# Side-chain replacements in an antibody Fv against a DUF4279 protein

A strand glutamate, with a second glutamate beside it, marks the site studied here on the DUF4279 domain-containing protein from unclassified Acidobacteriota. An antibody Fv covers this acidic pair and the neighbouring loops and helices. All structures and binding changes described here are computational predictions, not experimental observations.

Target: MSCVLRAIGTSFDVDAFLKDSELKADPAFHRGEPKLPGRSEGPKRAASGFNVGVGEADSDDLAAQIRDATEFLNEHEDELRRLASFPGVEEVCLDFVIRRQDVAAQSDLFPADLLWRAGALDIDLVVTHVTIAEEVH

Starting Fv: VH: EVQLQESGPSLVKPSQTLSLTCSVTGVSIDDGYWNWIRKFPGNKFEYMGYIYFNGATIYNPSLKSRISFTRDTSKNQFYLKLNSVTTEDTATYYCAIGWLKIWGAGTTVTVSS VL: DVVMTQSPVSLPVSLGDQASISCRSSQSLLRGLVPAKLHWFLQKPGQSPKLLIYKVSLRASGVPDRFSGSGSGTDFTFKISRVEAEDLGVYFCFQQTYYPSTFGGGTKLEIK

Predicted complex (target, then binder):
């Protein structure tokens, strides 16, 4: 898993935004659609939005995820400003994946340069903690 | 179509805990984020906070010692508890989705002995 | 907390008039490179609030173009170009640029 930029909004016309965007959604989703594809009776999306991969950094390499995210914010600043001003957009975040280690305390550093750049674009940082589960078989 | 509906007691005695339910249809509460707002007599609104799709909660600091939000995703409901109420907590309580685009109808709660 | 001050408290109008409502924040809502999270709601008697304008100037879906918003920093304005009977009620500004989010005190739009 790699770092993802996600944008959502209750009334976000995501298709209209993406029509002219340099960002490559993977995927776009729409309010009221099943969260699980092919499950019409399952939970339904509360908002419309999209995900886009920020880079290809390995999920066990936070430093590389941070470099990819910083470069992404620099490269796409104008597009991210357009996103923040687009009708219906509510939240934009960068979702970092951190492998939980088997230690008493784990410290992970987010550099001030990333924090400043994300903050200037009103982009939240989300940290998703994962554990390594052994495959059973 | 998204709909929200508040429910709970209309009268609560001072020092008791106020418990309210927001029932949601049309979308799932394990997506997006879900707000509580109240309106006091005299047209004064107070934003109370929200519960995020992953269960994380953010409370107005003025209430954080007394307030808690919970949810039940299997019932598609989220809840407000407000401890140690006084007459100052008399208000109409609303739930809403996201940036307050869609609101419930509101439920009026009176705190009185 | 950021205090939002609306003026006037009551705004009597004739149908067809322009109406202008001011909202002032106790500190600047400018933060970075993106629009302030400053929104406008209308609440009619016996109804839930309805979002009209968000992020200063963006009309919510289905909101007529006679409604507009503008401003920056600490000073924000909501305007109705031609007041109709259905526009009567109490208007509120709301900011979520700074935690905790806060509402203005409301402006009652009423017929002279």
């Amino acid at each position: 898993m790699s770092c993802v930029l996600r944008a959502i909004g209750t009334s976000f016309d995501v298709d209209a935004f993406l029509k002219d965007s340099e960002l490559k959604a993977d995927p776009a989703f729409h309010r009221g659609e099943p969260k699980l594809p092919g499950r019409s009776e399952g939970p339904k999306r509360a908002a419309s939005g999209f995900n886009v991969g920020v880079g290809e950094a390995d999920s066990d390499d936070l430093a590389a995820q941070i470099r990819d995210a910083t470069e992404f914010l620099n490269e796409h600043e104008d597009e991210l400003r357009r996103l923040a001003s687009f009708p219906g957009v509510e939240e934009v975040c960068l979702d970092f994946v951190i492998r939980r280690q088997d230690v008493a305390a784990q410290s992970d550093l987010f550099p001030a340069d990333l924090l400043w750049r994300a903050g200037a674009l009103d982009i939240d940082l989300v940290v998703t903690h994962v554990t390594i589960a052994e495959e059973v078989h | 179509e998204v709909q929200l509906q508040e429910s709970g007691p209309s009268l609560v005695k001072p020092s008791q805990t106020l418990s309210l339910t927001c029932s949601v249809t049309g979308v799932s509460i394990d997506d997006g984020y879900w707000n509580w707002i109240r309106k006091f007599p005299g047209n004064k609104f107070e934003y109370m906070g929200y519960i995020y799709f992953n269960g994380a909660t953010i409370y107005n600091p003025s209430l954080k010692s007394r307030i808690s939000f919970t949810r039940d995703t299997s019932k598609n409901q989220f809840y407000l508890k407000l401890n140690s109420v006084t007459t100052e907590d008399t208000a109409t309580y609303y739930c809403a989705i996201g940036w307050l685009k869609i609101w419930g109808a509101g439920t009026t709660v009176t705190v009185s002995s | 907390d950021v205090v939002m001050t609306q003026s006037p408290v009551s705004l009597p109008v004739s149908l067809g008039d322009q109406a202008s409502i001011s909202c002032r924040s106790s500190q600047s809502l400018l933060r970075g490179l993106v629009p302030a999270k400053l929104h406008w709601f209308l609440q009619k008697p016996g109804q839930s609030p309805k979002l009209l304008i968000y992020k200063v100037s963006l009309r919510a879906s289905g909101v007529p173009d006679r409604f507009s918003g503008s401003g920056s920093g600490t000073d924000f304005t909501f305007k109705i170009s031609r007041v109709e009977a259905e526009d009567l009620g109490v208007y509120f500004c709301f900011q979520q640029t700074y935690y905790p989010s806060t509402f203005g005190g409301g402006t009652k739009l009423e017929i002279k």

Numbering runs sequentially along each chain. Antibody residues are labelled VH or VL, and unlabelled residues belong to the target. Each candidate is compared with the parent sequence, the best design up to that point.

## VL p.Leu33Ile

This CDR-L1 replacement is predicted to be harmless, and the parent sequence stays as it is. VL Leu33 lies against the helical residues Glu77, Arg81, Ala120 and Leu121, and its backbone hydrogen-bonds to that of Ala120. Isoleucine, a hydrophobic residue of the same size, keeps all of this and adds a hydrogen bond from its backbone to Arg81, without evident benefit.

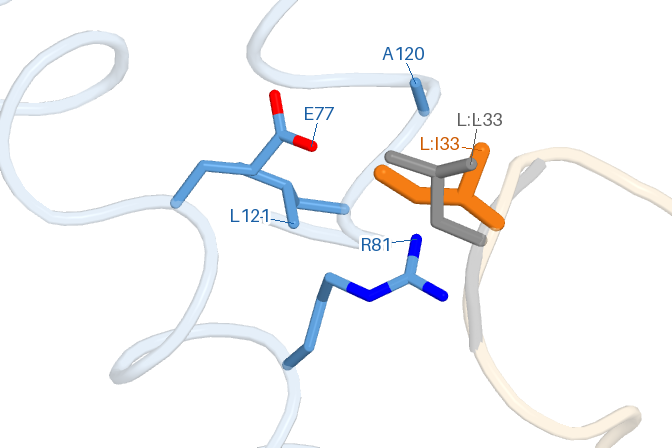
VL p.Leu33Ile, with the old side chain in gray, the new one in orange, and target Glu77, Arg81, Ala120 and Leu121 in blue. Each close-up shows one of several predicted models, with close polar atoms joined by dashes; only those that persist from model to model count as bonds in the text.

## VH p.Tyr33Arg

Arginine at this CDR-H1 position is predicted to be tolerated but is not adopted. The tyrosine's packing and hydrogen bond with Glu91 give way to a salt bridge. Meanwhile VH Tyr52 gains a hydrogen bond to Glu91 and VH Trp99 loses one, so the glutamate seems simply to exchange partners of similar worth.

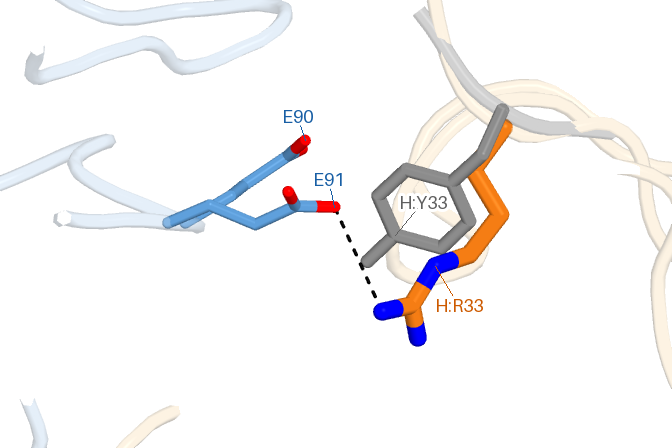
VH p.Tyr33Arg beside target Glu90 and Glu91.

## VL p.Leu33Tyr

This candidate leaves predicted binding about the same and is set aside. The larger ring preserves the leucine's contacts and also reaches Trp116. Elsewhere, VH Lys101 gains a hydrogen bond to Ser11, while VH Val2 and VH Val27 leave Arg31 and VH Trp99 loses its bond to Glu91. The gains and losses may cancel.

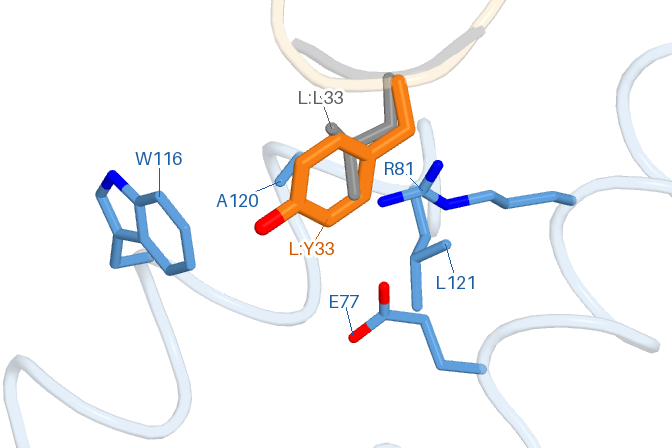
VL p.Leu33Tyr with target Glu77, Arg81, Trp116, Ala120 and Leu121.

## VH p.Lys101Thr

This CDR-H3 replacement is predicted to improve binding, and the candidate becomes the parent sequence. The lysine rests against the loop residue Thr10 but, despite its charge, forms no salt bridge with the acidic pair. Threonine keeps the Thr10 contact and adds a hydrogen bond to Glu90. That bond, made by a short residue with little flexibility to lose, plausibly explains the gain.

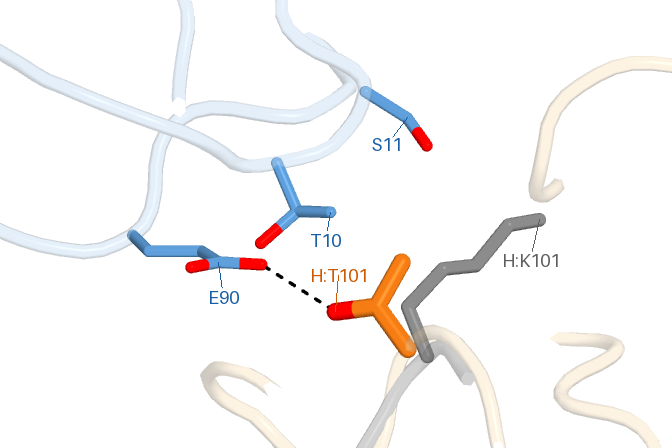
VH p.Lys101Thr near target Thr10, Ser11 and Glu90.

## VH p.Trp99Asp

Aspartate here in CDR-H3 is predicted to be severely damaging and is rejected. VH Trp99 lies against Glu90 and hydrogen-bonds to Glu91. The candidate yields no reliable model of the complex, so its contacts are unknown. A reasonable inference is that it suffers both from losing the broad indole ring and from bringing negative charge toward two glutamates.

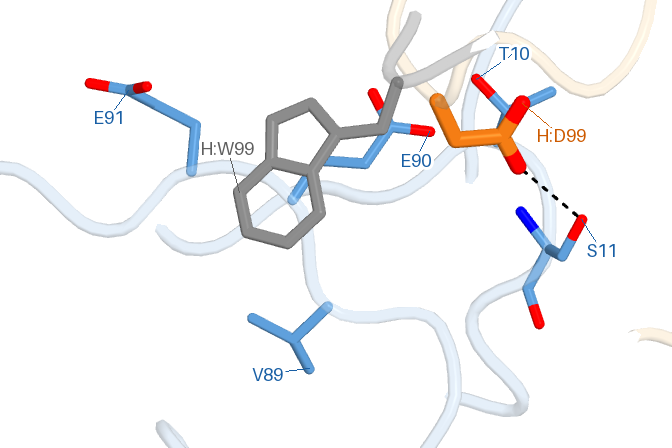
VH p.Trp99Asp with target Thr10, Ser11, Val89, Glu90 and Glu91.

## VL p.Pro35Ile

This CDR-L1 replacement is predicted to impair binding greatly, so proline stays. In the parent sequence VL Pro35 only grazes Ala84 and Ser85, and isoleucine grazes Ser85 alone. More tellingly, nearby VL Leu33 loses its backbone hydrogen bond with Ala120. Proline restricts backbone rotation and may hold the loop in the shape that this bond requires.

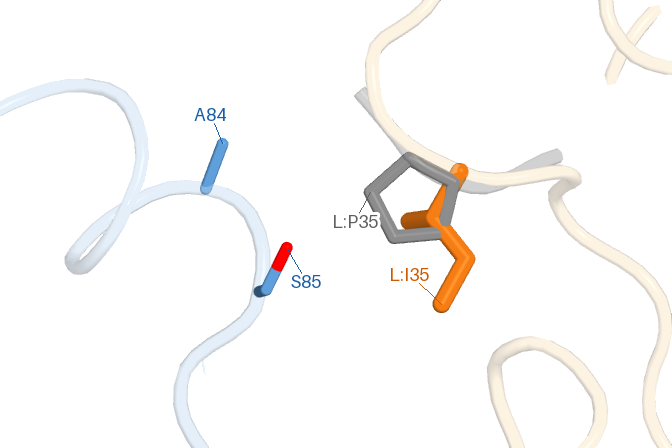
VL p.Pro35Ile next to target Ala84 and Ser85.

## VH p.Tyr33Gln

Glutamine is predicted to be harmless, though it earns no place in the parent sequence. The tyrosine ring presses against Glu91, whereas glutamine scarcely reaches it. A hydrogen bond gained between the VH Trp99 backbone and Glu90 may compensate, or the ring may contribute little to begin with.

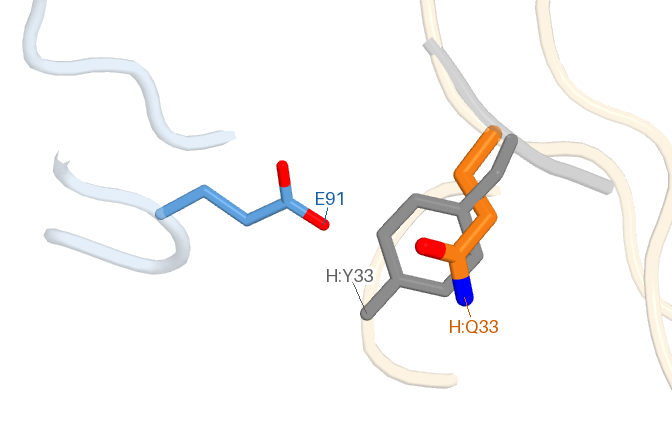
VH p.Tyr33Gln beside target Glu91.

## VH p.Gly32Ser

The predicted effect of this CDR-H1 replacement is neutral, and glycine is retained. Both residues make only glancing contact with Ala46. There appears to be room for a small side chain, but the serine hydroxyl finds no partner on the target.

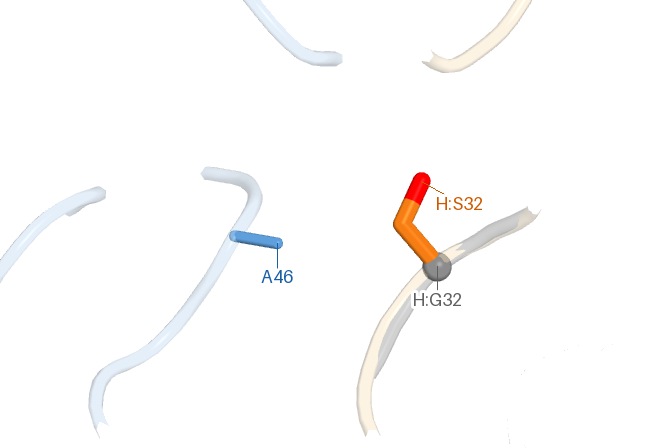
VH p.Gly32Ser near target Ala46.

## VH p.Asp31Gly

Removing this CDR-H1 side chain is predicted to be harmful, and the candidate is dropped. VH Asp31 fits against Lys35 and Ala46 and hydrogen-bonds to the Ala46 backbone, while glycine merely brushes both. VH Trp99 gains a bond to the Glu90 backbone, which does not make up the difference. A carboxylate probably suits this spot because it can accept a backbone hydrogen bond while lying beside a positive lysine.

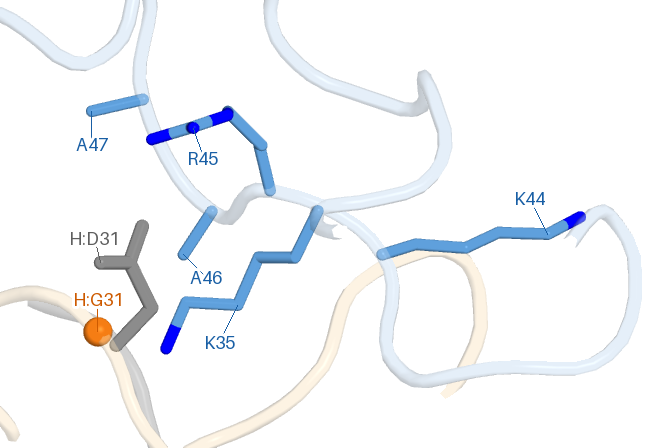
VH p.Asp31Gly with target Lys35, Lys44, Arg45, Ala46 and Ala47.

## VH p.Tyr33Arg alongside VH Thr101

In a parent sequence that now carries VH Thr101, arginine is again predicted to be tolerated and is not kept. It trades packing against Glu91 for a salt bridge, and VH Tyr52 comes into contact with that glutamate. Charged groups must shed water to pair, which may be why complementary charge brings no net gain.

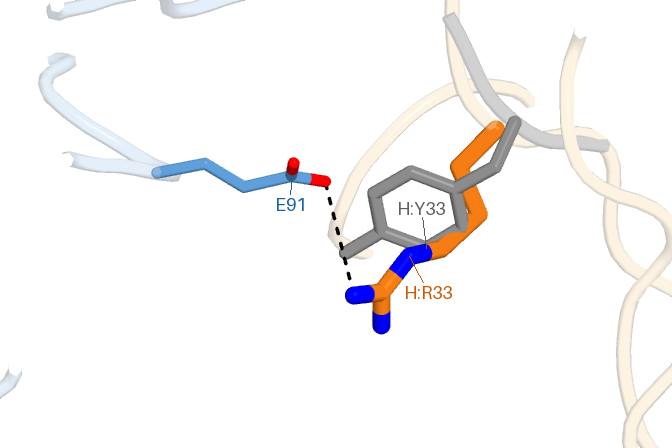
VH p.Tyr33Arg next to target Glu91.

## VH p.Ile102Phe

Phenylalanine in this CDR-H3 position is predicted to be harmless, leaving the parent sequence unchanged. Isoleucine is at the limit of contact with Thr10 and Arg31, and the larger ring settles against both. The contacts do not explain why this closer fit brings no advantage.

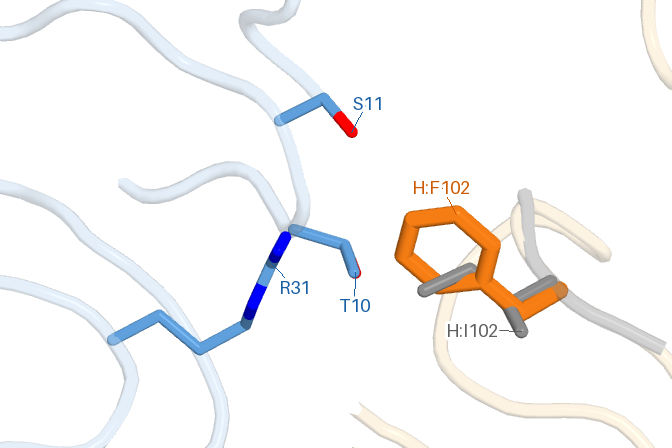
VH p.Ile102Phe with target Thr10, Ser11 and Arg31.

## VL p.Leu33Phe

Predicted binding is essentially unchanged by this replacement, so leucine remains. In the current parent sequence VL Leu33 leans on Arg81 and Ala120. Phenylalanine keeps both, along with the backbone bond to Ala120, and extends to Glu77, Trp116 and Leu121. As with tyrosine, covering more of the helical surface seems to add little.

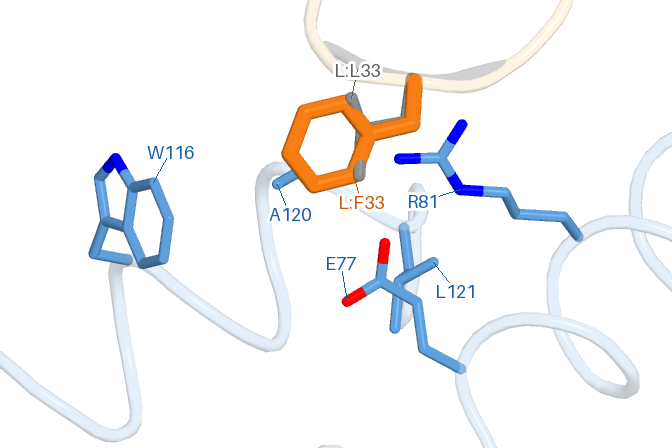
VL p.Leu33Phe among target Glu77, Arg81, Trp116, Ala120 and Leu121.

## VL p.Leu33Ala

Alanine at the same position is predicted to impair binding and is discarded. It still touches Ala120, but the Arg81 contact and the backbone hydrogen bond disappear, and VL Val34 loses Ala84. Leucine, isoleucine, tyrosine and phenylalanine all reach Arg81 and keep that bond, which suggests that a minimum of bulk is needed to seat the loop.

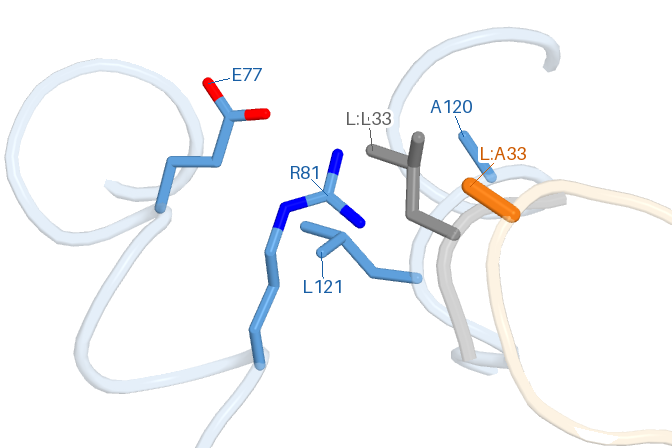
VL p.Leu33Ala with target Glu77, Arg81, Ala120 and Leu121.

## VL p.Tyr54Gly

This framework replacement is predicted to be advantageous, and it joins VH Thr101 in the parent sequence. The tyrosine lies against Pro87 and Gly88 and hydrogen-bonds to the Gly88 backbone. Glycine makes no lasting target contact, but VL Leu58 in CDR-L2 now meets Pro87. Removing the ring may let these two nonpolar residues approach, although the contacts alone do not show why this outweighs what is lost.

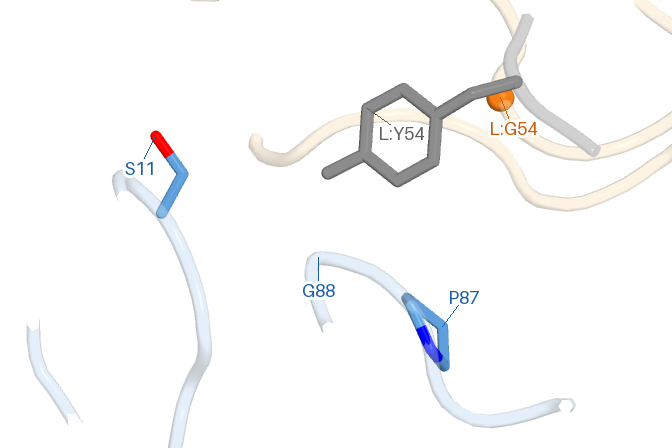
VL p.Tyr54Gly near target Ser11, Pro87 and Gly88.

## VH p.Trp99Asp alongside VL Gly54

In the new parent sequence, aspartate is once more predicted to be very harmful, and tryptophan stays. Where the indole rests on Glu90, aspartate touches Thr10 and Glu90 and hydrogen-bonds to the Ser11 backbone, but it places its negative charge close to that of Glu90.

The effects spread. VH Ser28 loses a hydrogen bond to the Lys44 backbone, VH Asp31 its salt bridge with Lys35, and VH Thr101 its contact with Thr10. New pairings of VL Arg31 with Asp122 and VL Leu33 with Glu77 do not compensate. Charge repulsion and loss of the ring are both likely causes, and this replacement cannot separate them.

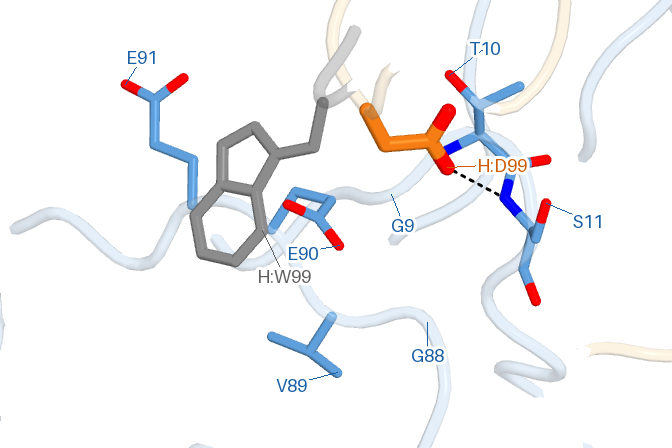
VH p.Trp99Asp with target Gly9 to Ser11 and Gly88 to Glu91.

## VL p.Val34Thr

This CDR-L1 replacement is predicted to be tolerated and is not carried forward. Valine sits against Ala84, Leu121 and Asp122, and threonine does the same. The two are nearly identical in shape, so fit appears to matter more here than strict hydrophobicity.

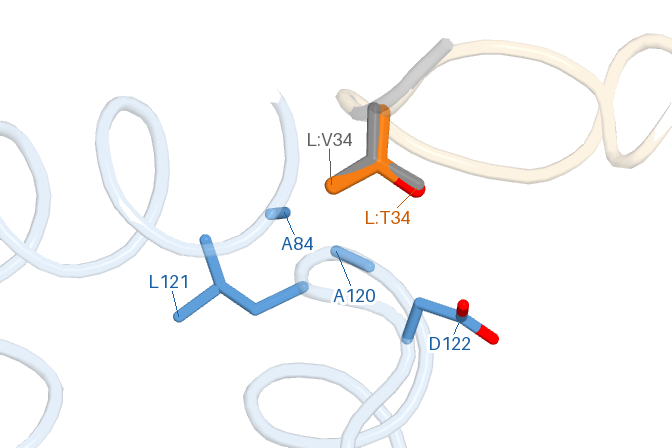
VL p.Val34Thr among target Ala84, Ala120, Leu121 and Asp122.

## VL p.Val34Trp

Tryptophan is predicted to be highly damaging, and valine is kept. The new residue touches and hydrogen-bonds to Asp122 but gives up Ala84 and Leu121. Its neighbours suffer too: VL Leu33 loses Arg81 and its backbone bond with Ala120, and VL Pro35 loses Ser85. The ring is probably too large for the space and levers the loop off the helices.

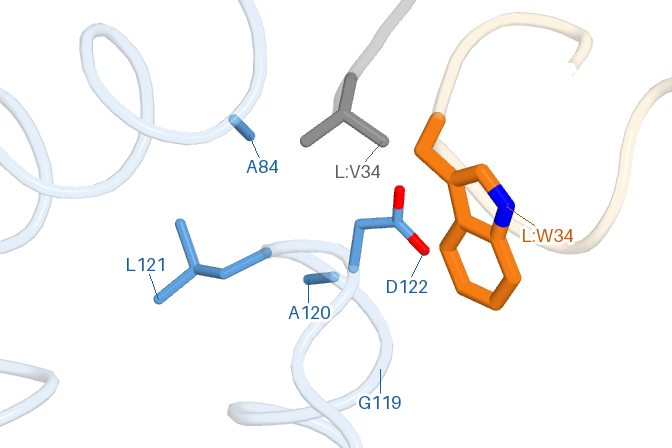
VL p.Val34Trp with target Ala84 and Gly119 to Asp122.

## VH p.Lys101Thr/VL p.Tyr54Gly

The best design overall carries these two replacements, which together are predicted to improve binding greatly over the starting Fv. Its interface is modelled with confidence.

Final Fv: VH: EVQLQESGPSLVKPSQTLSLTCSVTGVSIDDGYWNWIRKFPGNKFEYMGYIYFNGATIYNPSLKSRISFTRDTSKNQFYLKLNSVTTEDTATYYCAIGWLTIWGAGTTVTVSS VL: DVVMTQSPVSLPVSLGDQASISCRSSQSLLRGLVPAKLHWFLQKPGQSPKLLIGKVSLRASGVPDRFSGSGSGTDFTFKISRVEAEDLGVYFCFQQTYYPSTFGGGTKLEIK

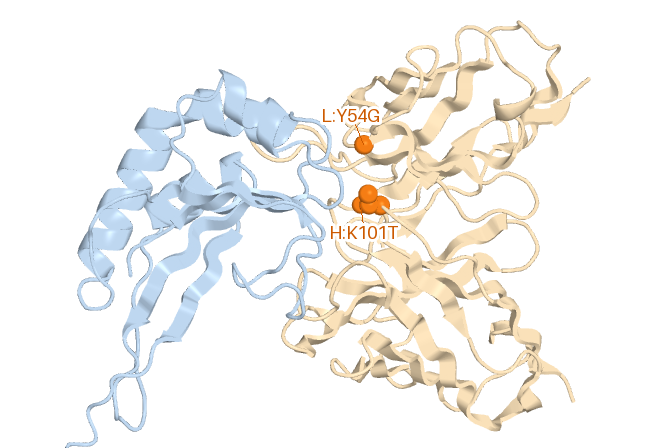
The whole final complex, with the target in pale blue, the Fv in pale orange, and the side chains that differ from the start as orange spheres.

## What the target asks of a binder

At the acidic strand, the predictions favor tryptophan at VH 99 against Glu90 and a short hydrogen-bonding residue, threonine, at VH 101. Along the loop from Pro43 to Ala46, they favor keeping VH Asp31, which bonds to the target backbone and pairs with Lys35. VH Val27 and VH Ser28 also hold this loop, though neither is varied here.

On the helices, the predictions favor a side chain of at least leucine's size at VL 33, a small branched one at VL 34 and proline at VL 35. Every harmful replacement in this stretch loses the backbone hydrogen bond to Ala120. Near Pro87, glycine is preferred to tyrosine at VL 54, with VL Leu58 supplying the contact.

Little is expected from adding a salt bridge at VH 33 or an aromatic ring at VH 102 or VL 33. The replacements to avoid, on these predictions, are aspartate at VH 99, isoleucine at VL 35 and tryptophan at VL 34, followed by those that strip back the side chains at VH 31 and VL 33.